# Reshaping an antibody interface with GroES

The target is the co-chaperonin GroES from Streptococcus anginosus: MLKPLGDRVVLKVEEKEQKVGGFVIAGAGQDATKTAKVVAAGDGIRTLNGELVAPSVKAGDTVLVESHAGIEVKDGEEKYLVVNEANILAIVE

The starting antibody Fv, numbered sequentially along each chain: VH: EVQLVESGGGLVQPGGSLRLSCAASGFTYSSLAMHWVRQAPGKGLEWVASIKTVIDRTYYADSVKGRFTISADTSKNTAYLQMNSLRAEDTAVYYCARRKRGEGLAYWGQGTLVTVSS VL: DIQMTQSPSSLSASVGDRVTITCRASQSIFNLLAWYQQKPGKAPKLLIYSASSLASGVPSRFSGSRSGTDFTLTISSLQPEDFATYYCQQYDSYPYTFGQGTKVEIK

Backbone model:
């Protein structure tokens, strides 16, 4: 399992498809945001005073993230998206 | 104190309809996401439907798709399950459930029994 | 749909025993697996989420682990209140699915 550093967050993207007449429409994948589940979150960032400030999200959260944010990473057959906390827009569940 | 209370269960004939309600109280944030899980007598758990109001999305098990509709009224902190075209195999205790932030389904109501029989 | 195959379907055990229940997913579900305990006439209770994270208020004798698509719930020293039915549940993709359950009974 990937262990994210700092304010990085490991996500599993939820796939959503829009179909017309049985075909997948490419435009549906152009939404500004996508939904993902948080698999792991980093320990956070240390302030100048040495305090550890954890990310606002934690494992198990479902979040909205910017569509083009982050880097895709494979671990075996599993594909993850690693983002910085700043790319996470909201907790949806 | 977090509480989920289901209501609306009862006896109905095949082909009939019922509307279940799940009233939520004591939650510390305003978004309403809710899940319905059912359990037929003596059987295991079956996920039925979910609603995520923040992103305006609903999800259904194949066994109920087209017959059941999940909805929510966020001003009342209440979710609903409209069940139409009921069948004998829909007989079950219906639980509503909600996630504790970051965990699985940590909050459950006590369940409401739906019996579908002639 | 993702099938969750849970084993055993039942087991008998004595207080103090170490109990292991397994759940296999039909495809990768990442770590998106929860374990629930249910006693007769009661709603399920969340024990484990994210495969290995202990839910709030759950005793530390409960633990979860993952090896690929195989998931394990372990009770390190069974207590009288642990006699119940246990379910795994994947929440990776809709439709969310449960295992068939494991009934843990008094020997």
């Amino acid at each position: 399992m990937l262990k994210p550093l700092g304010d990085r967050v490991v996500l599993k993207v939820e796939e959503k498809e829009q179909k017309v007449g049985g075909f997948v429409i490419a435009g549906a994948g152009q939404d500004a945001t996508k939904t993902a589940k948080v698999v792991a979150a980093g320990d956070g960032i240390r302030t100048l005073n040495g305090e550890l400030v954890a990310p606002s999200v934690k494992a198990g959260d479902t979040v909205l993230v910017e569509s083009h944010a982050g880097i895709e990473v494979k671990d075996g057959e599993e594909k993850y998206l690693v983002v910085n906390e700043a790319n996470i827009l909201a907790i949806v569940e | 104190e977090v509480q989920l209370v289901e209501s609306g269960g009862g006896l109905v004939q095949p082909g009939g309809s019922l509307r279940l309600s799940c009233a939520a109280s004591g939650f510390t944030y305003s978004s309403l996401a809710m899940h319905w899980v059912r359990q037929a007598p003596g059987k295991g758990l079956e996920w039925v439907a979910s609603i995520k109001t923040v992103i305006d999305r609903t999800y259904y098990a194949d066994s109920v798709k087209g017959r059941f509709t999940i909805s929510a009224d966020t001003s009342k902190n209440t979710a609903y399950l409209q069940m139409n075209s009921l069948r004998a195999e829909d007989t079950a205790v219906y639980y509503c459930a909600r996630r504790k932030r970051g965990e699985g389904l940590a909050y459950w109501g006590q369940g409401t029994l739906v019996t579908v029989s002639s | 749909d993702i099938q969750m195959t849970q084993s055993p379907s039942s087991l008998s055990a004595s207080v103090g025993d170490r109990v292991t229940i397994t759940c296999r997913a039909s495809q990768s579900i990442f770590n998106l697996l929860a374990w629930y305990q249910q006693k007769p006439g009661k709603a399920p209770k969340l024990l484990i989420y994210s495969a290995s994270s202990l839910a709030s208020g759950v005793p530390s004798r409960f633990s979860g682990s993952r090896s690929g698509t195989d998931f394990t719930l372990t009770i390190s020293s069974l207590q009288p209140e642990d006699f119940a039915t246990y379910y795994c549940q994947q929440y990776d993709s809709y439709p969310y699915t449960f295992g068939q359950g494991t009934k843990v009974e008094i020997k």

All structures and binding effects described here are computed predictions, and none has been measured.

## The heavy-chain loops and their light-chain neighbors

The first variant combines VH I55V with VL Y96R. VH I55 rests against target L64 and V92, while VL Y96 hydrogen-bonds to target K37. The pair is predicted to impair binding. No reliable pose emerges, though an arginine near K37 could cause repulsion.

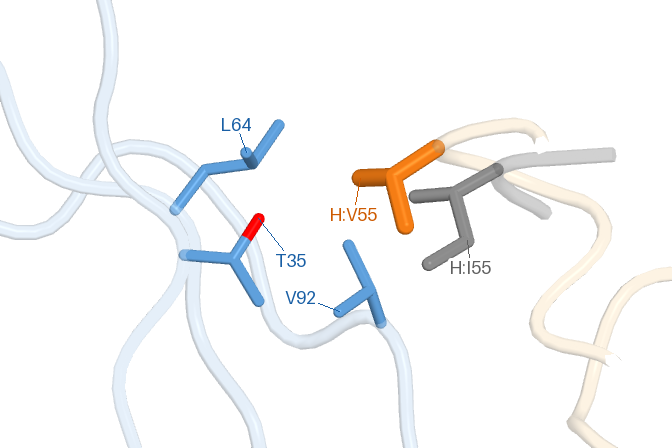
VH I55V near target T35, L64 and V92, with the old side chain gray, the new one orange and target residues blue. Dashes in these pictures mark polar contacts in a single prediction; a bond that most other predictions lack is treated as absent in the text.

VH R99K/G102A alters CDR-H3, where R99 bonds to target G60, T62 and E93, and the G102 backbone bonds to target D61. Predicted binding is reduced. VH A102 adds packing, but VH K99 loses the arginine's bonds and sits near positively charged target K37. VH K52 also loses its salt bridges, so a disrupted polar network may be responsible.

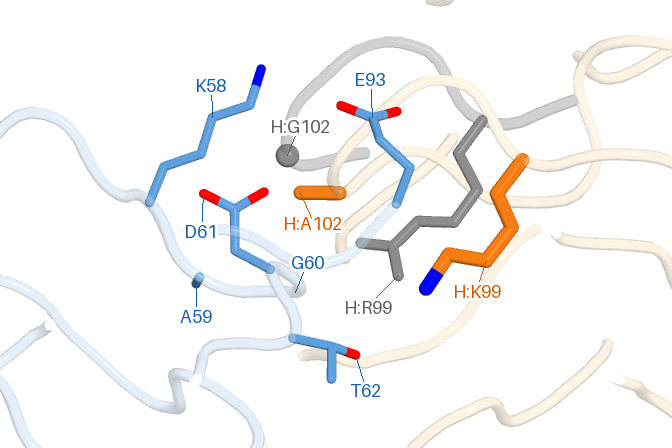
VH R99K/G102A beside target K58 through T62 and E93.

Next comes VH I55N/R101T with VL Y96F. Besides changing the two positions from the first variant, this replaces an arginine that bonds to the target backbone at S56 and K58 and pairs with D61. The variant is predicted to bind far worse. It has no dependable pose, and the three substitutions cannot be judged separately.

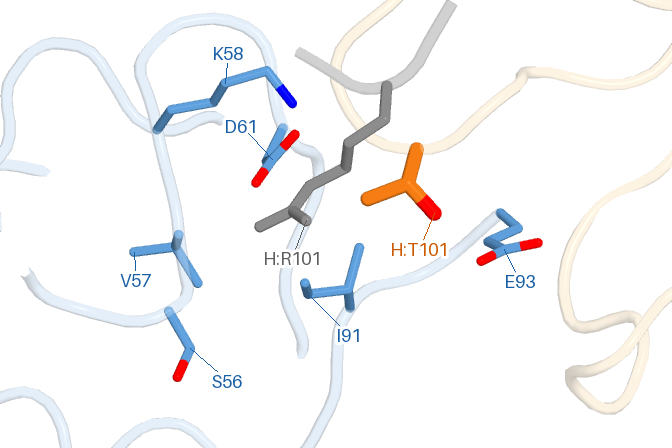
VH R101T near target S56, K58, D61 and I91.

VH K52R replaces a CDR-H2 lysine that bridges target E14 and E93. Predicted binding is essentially unchanged. The arginine keeps the E14 bridge and bonds to the E93 backbone, while VH R98 picks up a salt bridge to E93. Lost packing at VH I55 may offset these bonds.

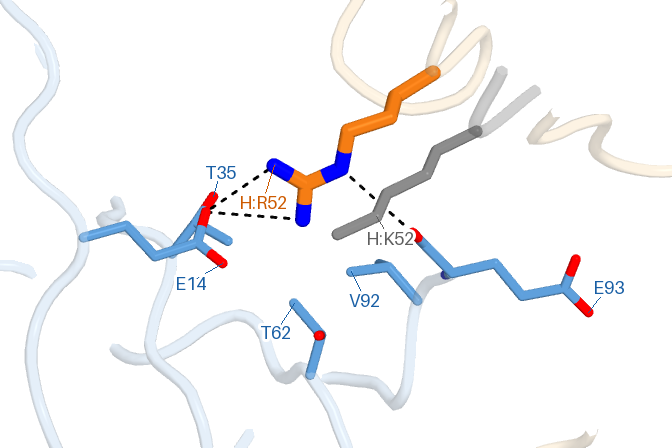
VH K52R near target E14, T62 and E93.

VH K52Q with VL D92W removes that same lysine and a CDR-L3 aspartate paired with target K12. The score puts this variant level with the template, the best design so far. VH Q52 hydrogen-bonds to target E93, and VL W92 lies against target K12, K37 and V39, perhaps compensating for the missing salt bridges.

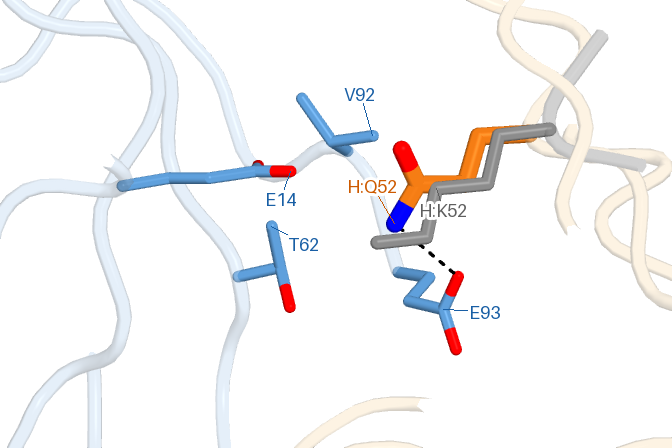
VH K52Q near target E14, V92 and E93.

## CDR-L1 and the surface around target K37 and Y80

VL L32F enlarges a leucine that touches only target K37. This substitution is predicted to improve binding and enters the template. The ring spans target K12, K37 and V39, although VL Y96 loses its hydrogen bond. Lysines have long hydrocarbon stems, so these two and the valine probably offer a good bed for an aromatic ring.

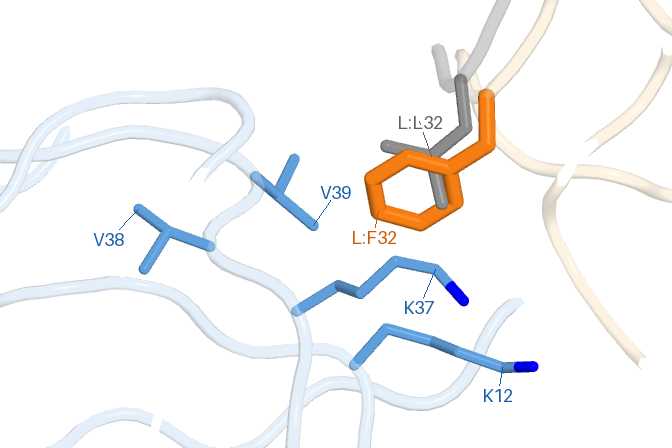
VL L32F against target K12, K37 and V39.

VL F30H changes the ring nestled against target K12, E78 and Y80. Predicted binding holds steady, and the template stays. Histidine touches the same three residues, suggesting that either ring serves in this pose.

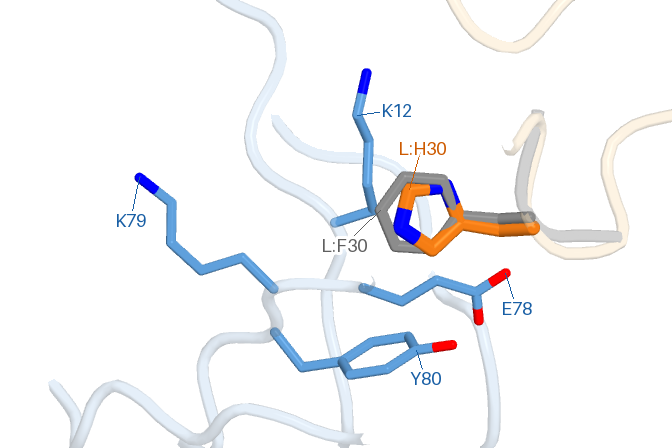
VL F30H beside target K12, E78 and Y80.

VL F30D/F32E puts acids in place of both rings, which together cover target K12, K37, V39, E78 and Y80. By the score, the variant is far inferior. It cannot be placed with confidence. Despite the nearby lysines, this patch probably needs packing more than negative charge, which target E78 could also repel.

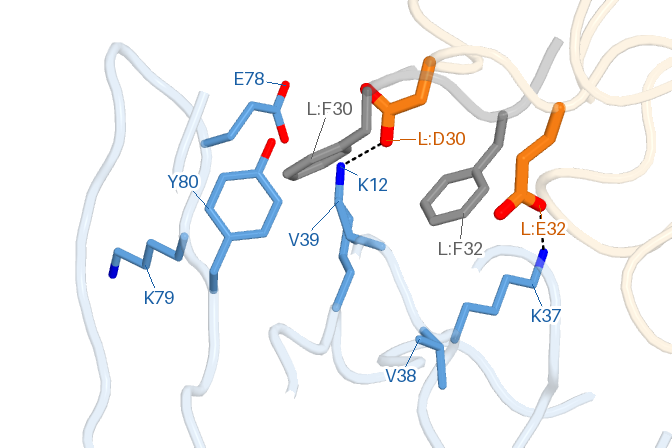
VL F30D/F32E near target K12, K37, V39, E78 and Y80.

## The flanks near target E14 and E78

VH R57W joins VL S28R/F30H. In the template, VH R57 only grazes target E17 and Q18, VL S28 hydrogen-bonds to target E78, and VL F30 sits against target K12, E78 and Y80. The combination is predicted to boost binding, and all three substitutions carry forward.

The pose shifts. VH W57 lies across target E14, E15, K16 and T35, and VH Y59 reaches the E15 backbone. VL R28 and H30 both hydrogen-bond to target Y80. Better contact on both flanks is a likely explanation, but no single substitution can claim the gain.

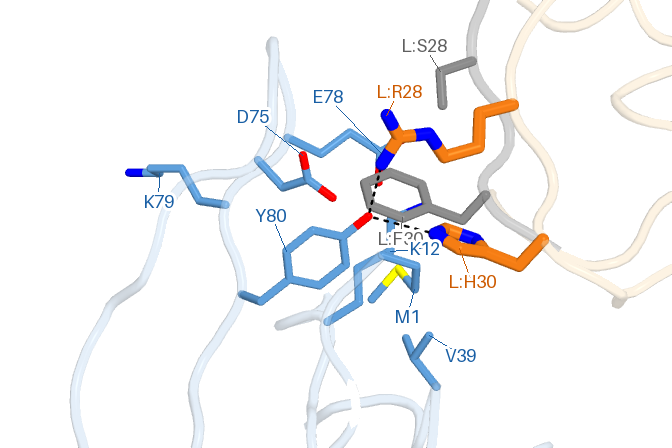
VL S28R/F30H near target M1, V39, E78 and Y80.

VL S93D adds a charge where serine just brushes target K12 and K37. It makes no appreciable difference to predicted binding. The aspartate also stays at the fringe of K12, apparently too peripheral to matter.

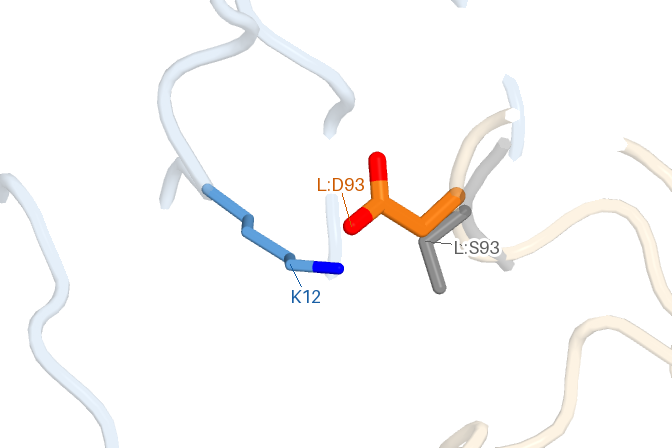
VL S93D near target K12.

## CDR-H2 and CDR-H3 around target D61 and E93

VH W57M/R101Y replaces the tryptophan covering target E14 through K16 and the arginine anchored to target S56 and D61. Predicted binding is sharply reduced. With no trustworthy pose, the cause is uncertain, but methionine lacks the broad ring and tyrosine cannot form the salt bridge.

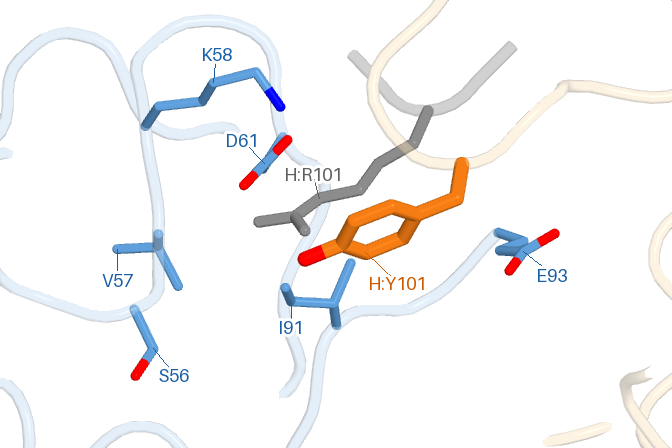
VH R101Y near target S56, D61 and I91.

In VH K52R/R99H, both original residues form salt bridges to target E93. VH K52 also reaches target E14, while VH R99 bonds to the target G60 backbone and lies near K37. This variant is superior by the score and becomes the template.

VH R52 now bridges both glutamates and hydrogen-bonds to target T62, whereas VH H99 makes no lasting contact. VH K52R alone was neutral earlier, so the pairing or the shifted pose may matter. Plausibly, one arginine now serves the acidic patch while repulsion from target K37 is relieved.

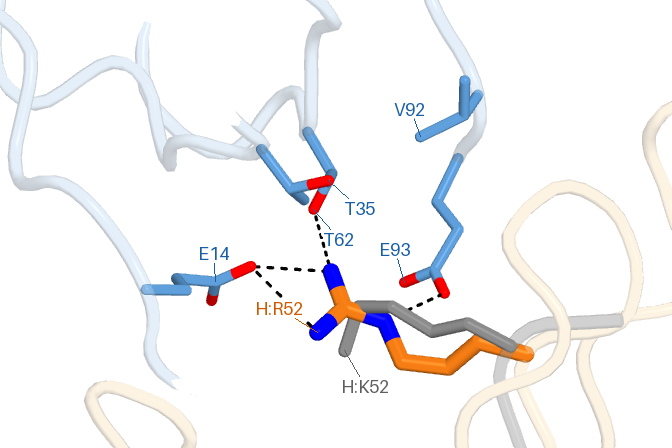
VH K52R among target E14, T62 and E93.

## The light-chain rim

VL S93Y puts a large ring where serine skims target K12. It is predicted to diminish binding. The tyrosine contacts K12 and hydrogen-bonds to target E78, but VL R28 loses its hold on target E78 and Y80. The new contacts seem to come at the expense of better ones.

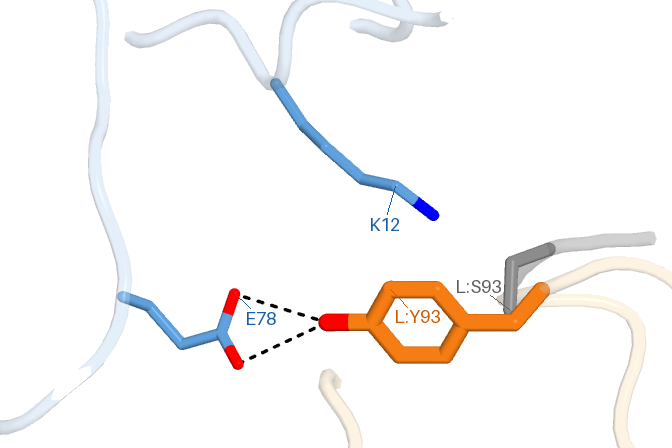
VL S93Y beside target K12 and E78.

The next variant is VH I55V with VL R28L/Y96I. VH I55 now touches target T35, VL R28 bonds to target D75 and Y80, and VL Y96 has no consistent partner. The model predicts worse binding. VL L28 keeps only packing against target E78, VH V55 scarcely reaches the target, and VL I96 remains unengaged. Losing the arginine's salt bridge and hydrogen bonds probably contributes.

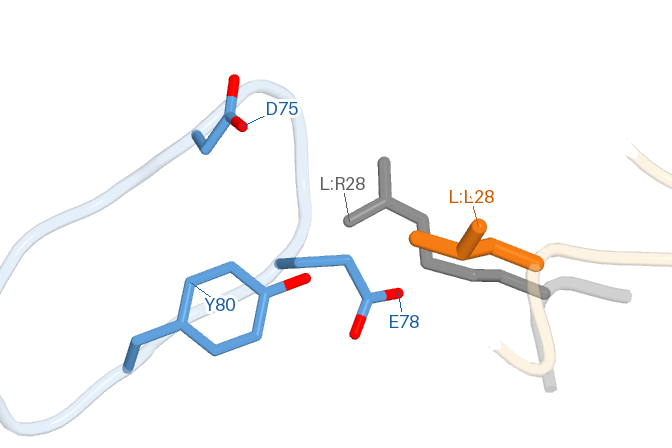
VL R28L near target D75, E78 and Y80.

VL H30F restores the original ring where histidine now touches target V39 and hydrogen-bonds to Y80. This is predicted to impair binding severely. Phenylalanine fits against target K12, V39 and Y80 but cannot make that bond. The two rings were interchangeable earlier, so the bond probably matters in the shifted pose.

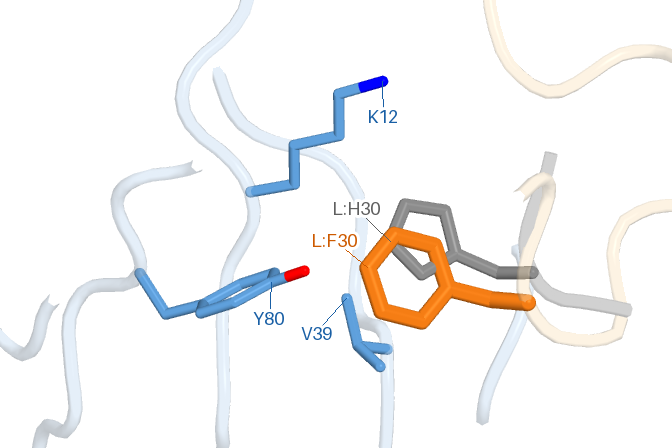
VL H30F beside target K12, V39 and Y80.

## Loop contacts across both chains

VH R101F/G102Q comes with VL Y94Q. VH R101 holds target S56 and D61, VH G102 lies loosely beside target A59 through D61, and the VL Y94 backbone bonds to target Q18. The variant is predicted to bind much worse, and no credible pose results. Every replacement of VH R101 has fared this way, suggesting that its salt bridge matters, though it has never been changed alone.

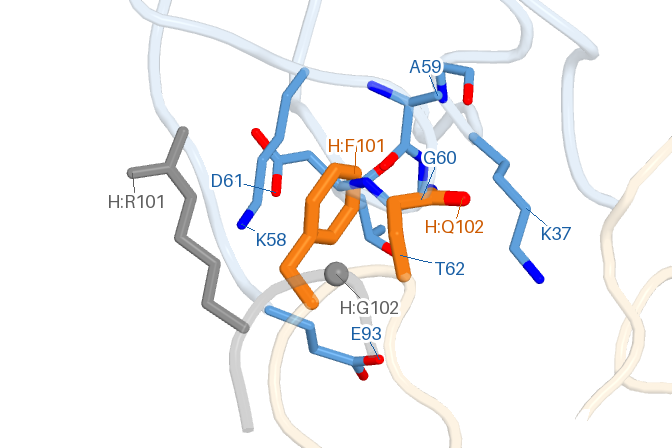
VH R101F/G102Q, laid onto the template's pose, near target K58 through T62 and E93.

VH S31F with VL Y96L changes two residues without stable target contacts. Predicted binding is about the same. Neither replacement engages the target, which probably explains the tolerance.

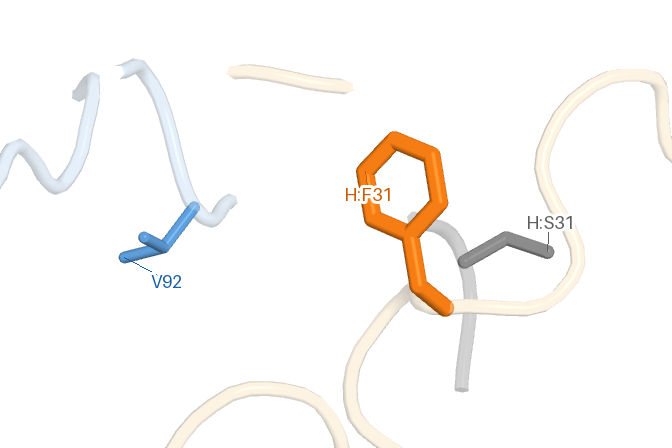
VH S31F with target V92.

VH W57R with VL R28S reverts the tryptophan over target E14 through K16 and the arginine bonded to target D75 and Y80. The result is inferior by the score. VH R57 hardly reaches target K16, VL S28 returns to target E78, and VL H30 loses its bond to Y80. This supports the value of the reverted pair without separating their contributions.

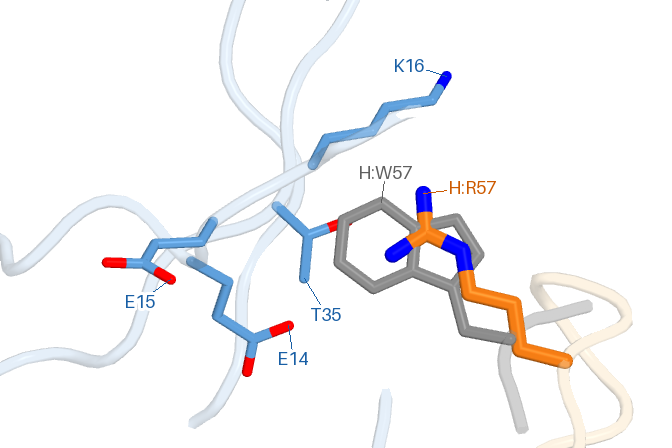
VH W57R near target E14, E15, K16 and T35.

## What the GroES surface wants

The best design carries VH K52R/R57W/R99H and VL S28R/F30H/L32F. It is predicted to bind far better than the starting antibody, with moderate confidence in the modelled interface.

Its sequence is: VH: EVQLVESGGGLVQPGGSLRLSCAASGFTYSSLAMHWVRQAPGKGLEWVASIRTVIDWTYYADSVKGRFTISADTSKNTAYLQMNSLRAEDTAVYYCARHKRGEGLAYWGQGTLVTVSS VL: DIQMTQSPSSLSASVGDRVTITCRASQRIHNFLAWYQQKPGKAPKLLIYSASSLASGVPSRFSGSRSGTDFTLTISSLQPEDFATYYCQQYDSYPYTFGQGTKVEIK

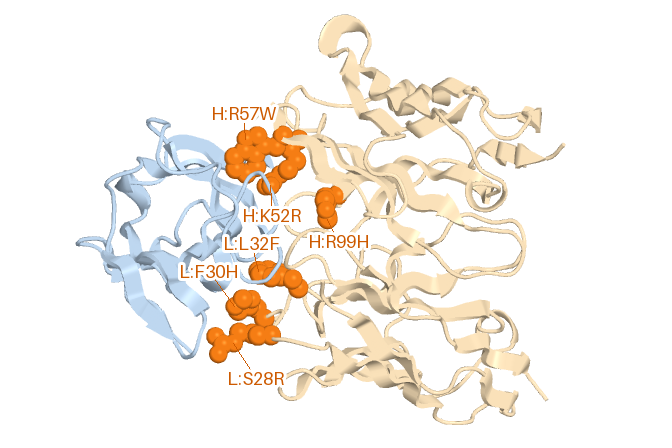
The final complex, with the target pale blue, the binder pale orange and the side chains that differ from the start as orange spheres.

The predictions favor arginines facing the target's acids: VH R52 at E14 and E93, VH R101 at D61, and VL R28 at D75. They favor aromatic rings over exposed side-chain stems, with VH W57 across target E14 through K16 and VL F32 on target K37 and V39. In the final pose, VL 30 needs a ring that can hydrogen-bond to target Y80, as histidine does. VH 31 and VL 96 appear more tolerant.

The predictions disfavor acids at VL 30 and 32 together, a bulky ring at VL 93, and combinations that remove VH R101. A positive charge at VH 99, close to target K37, appears dispensable once VH R52 covers E93.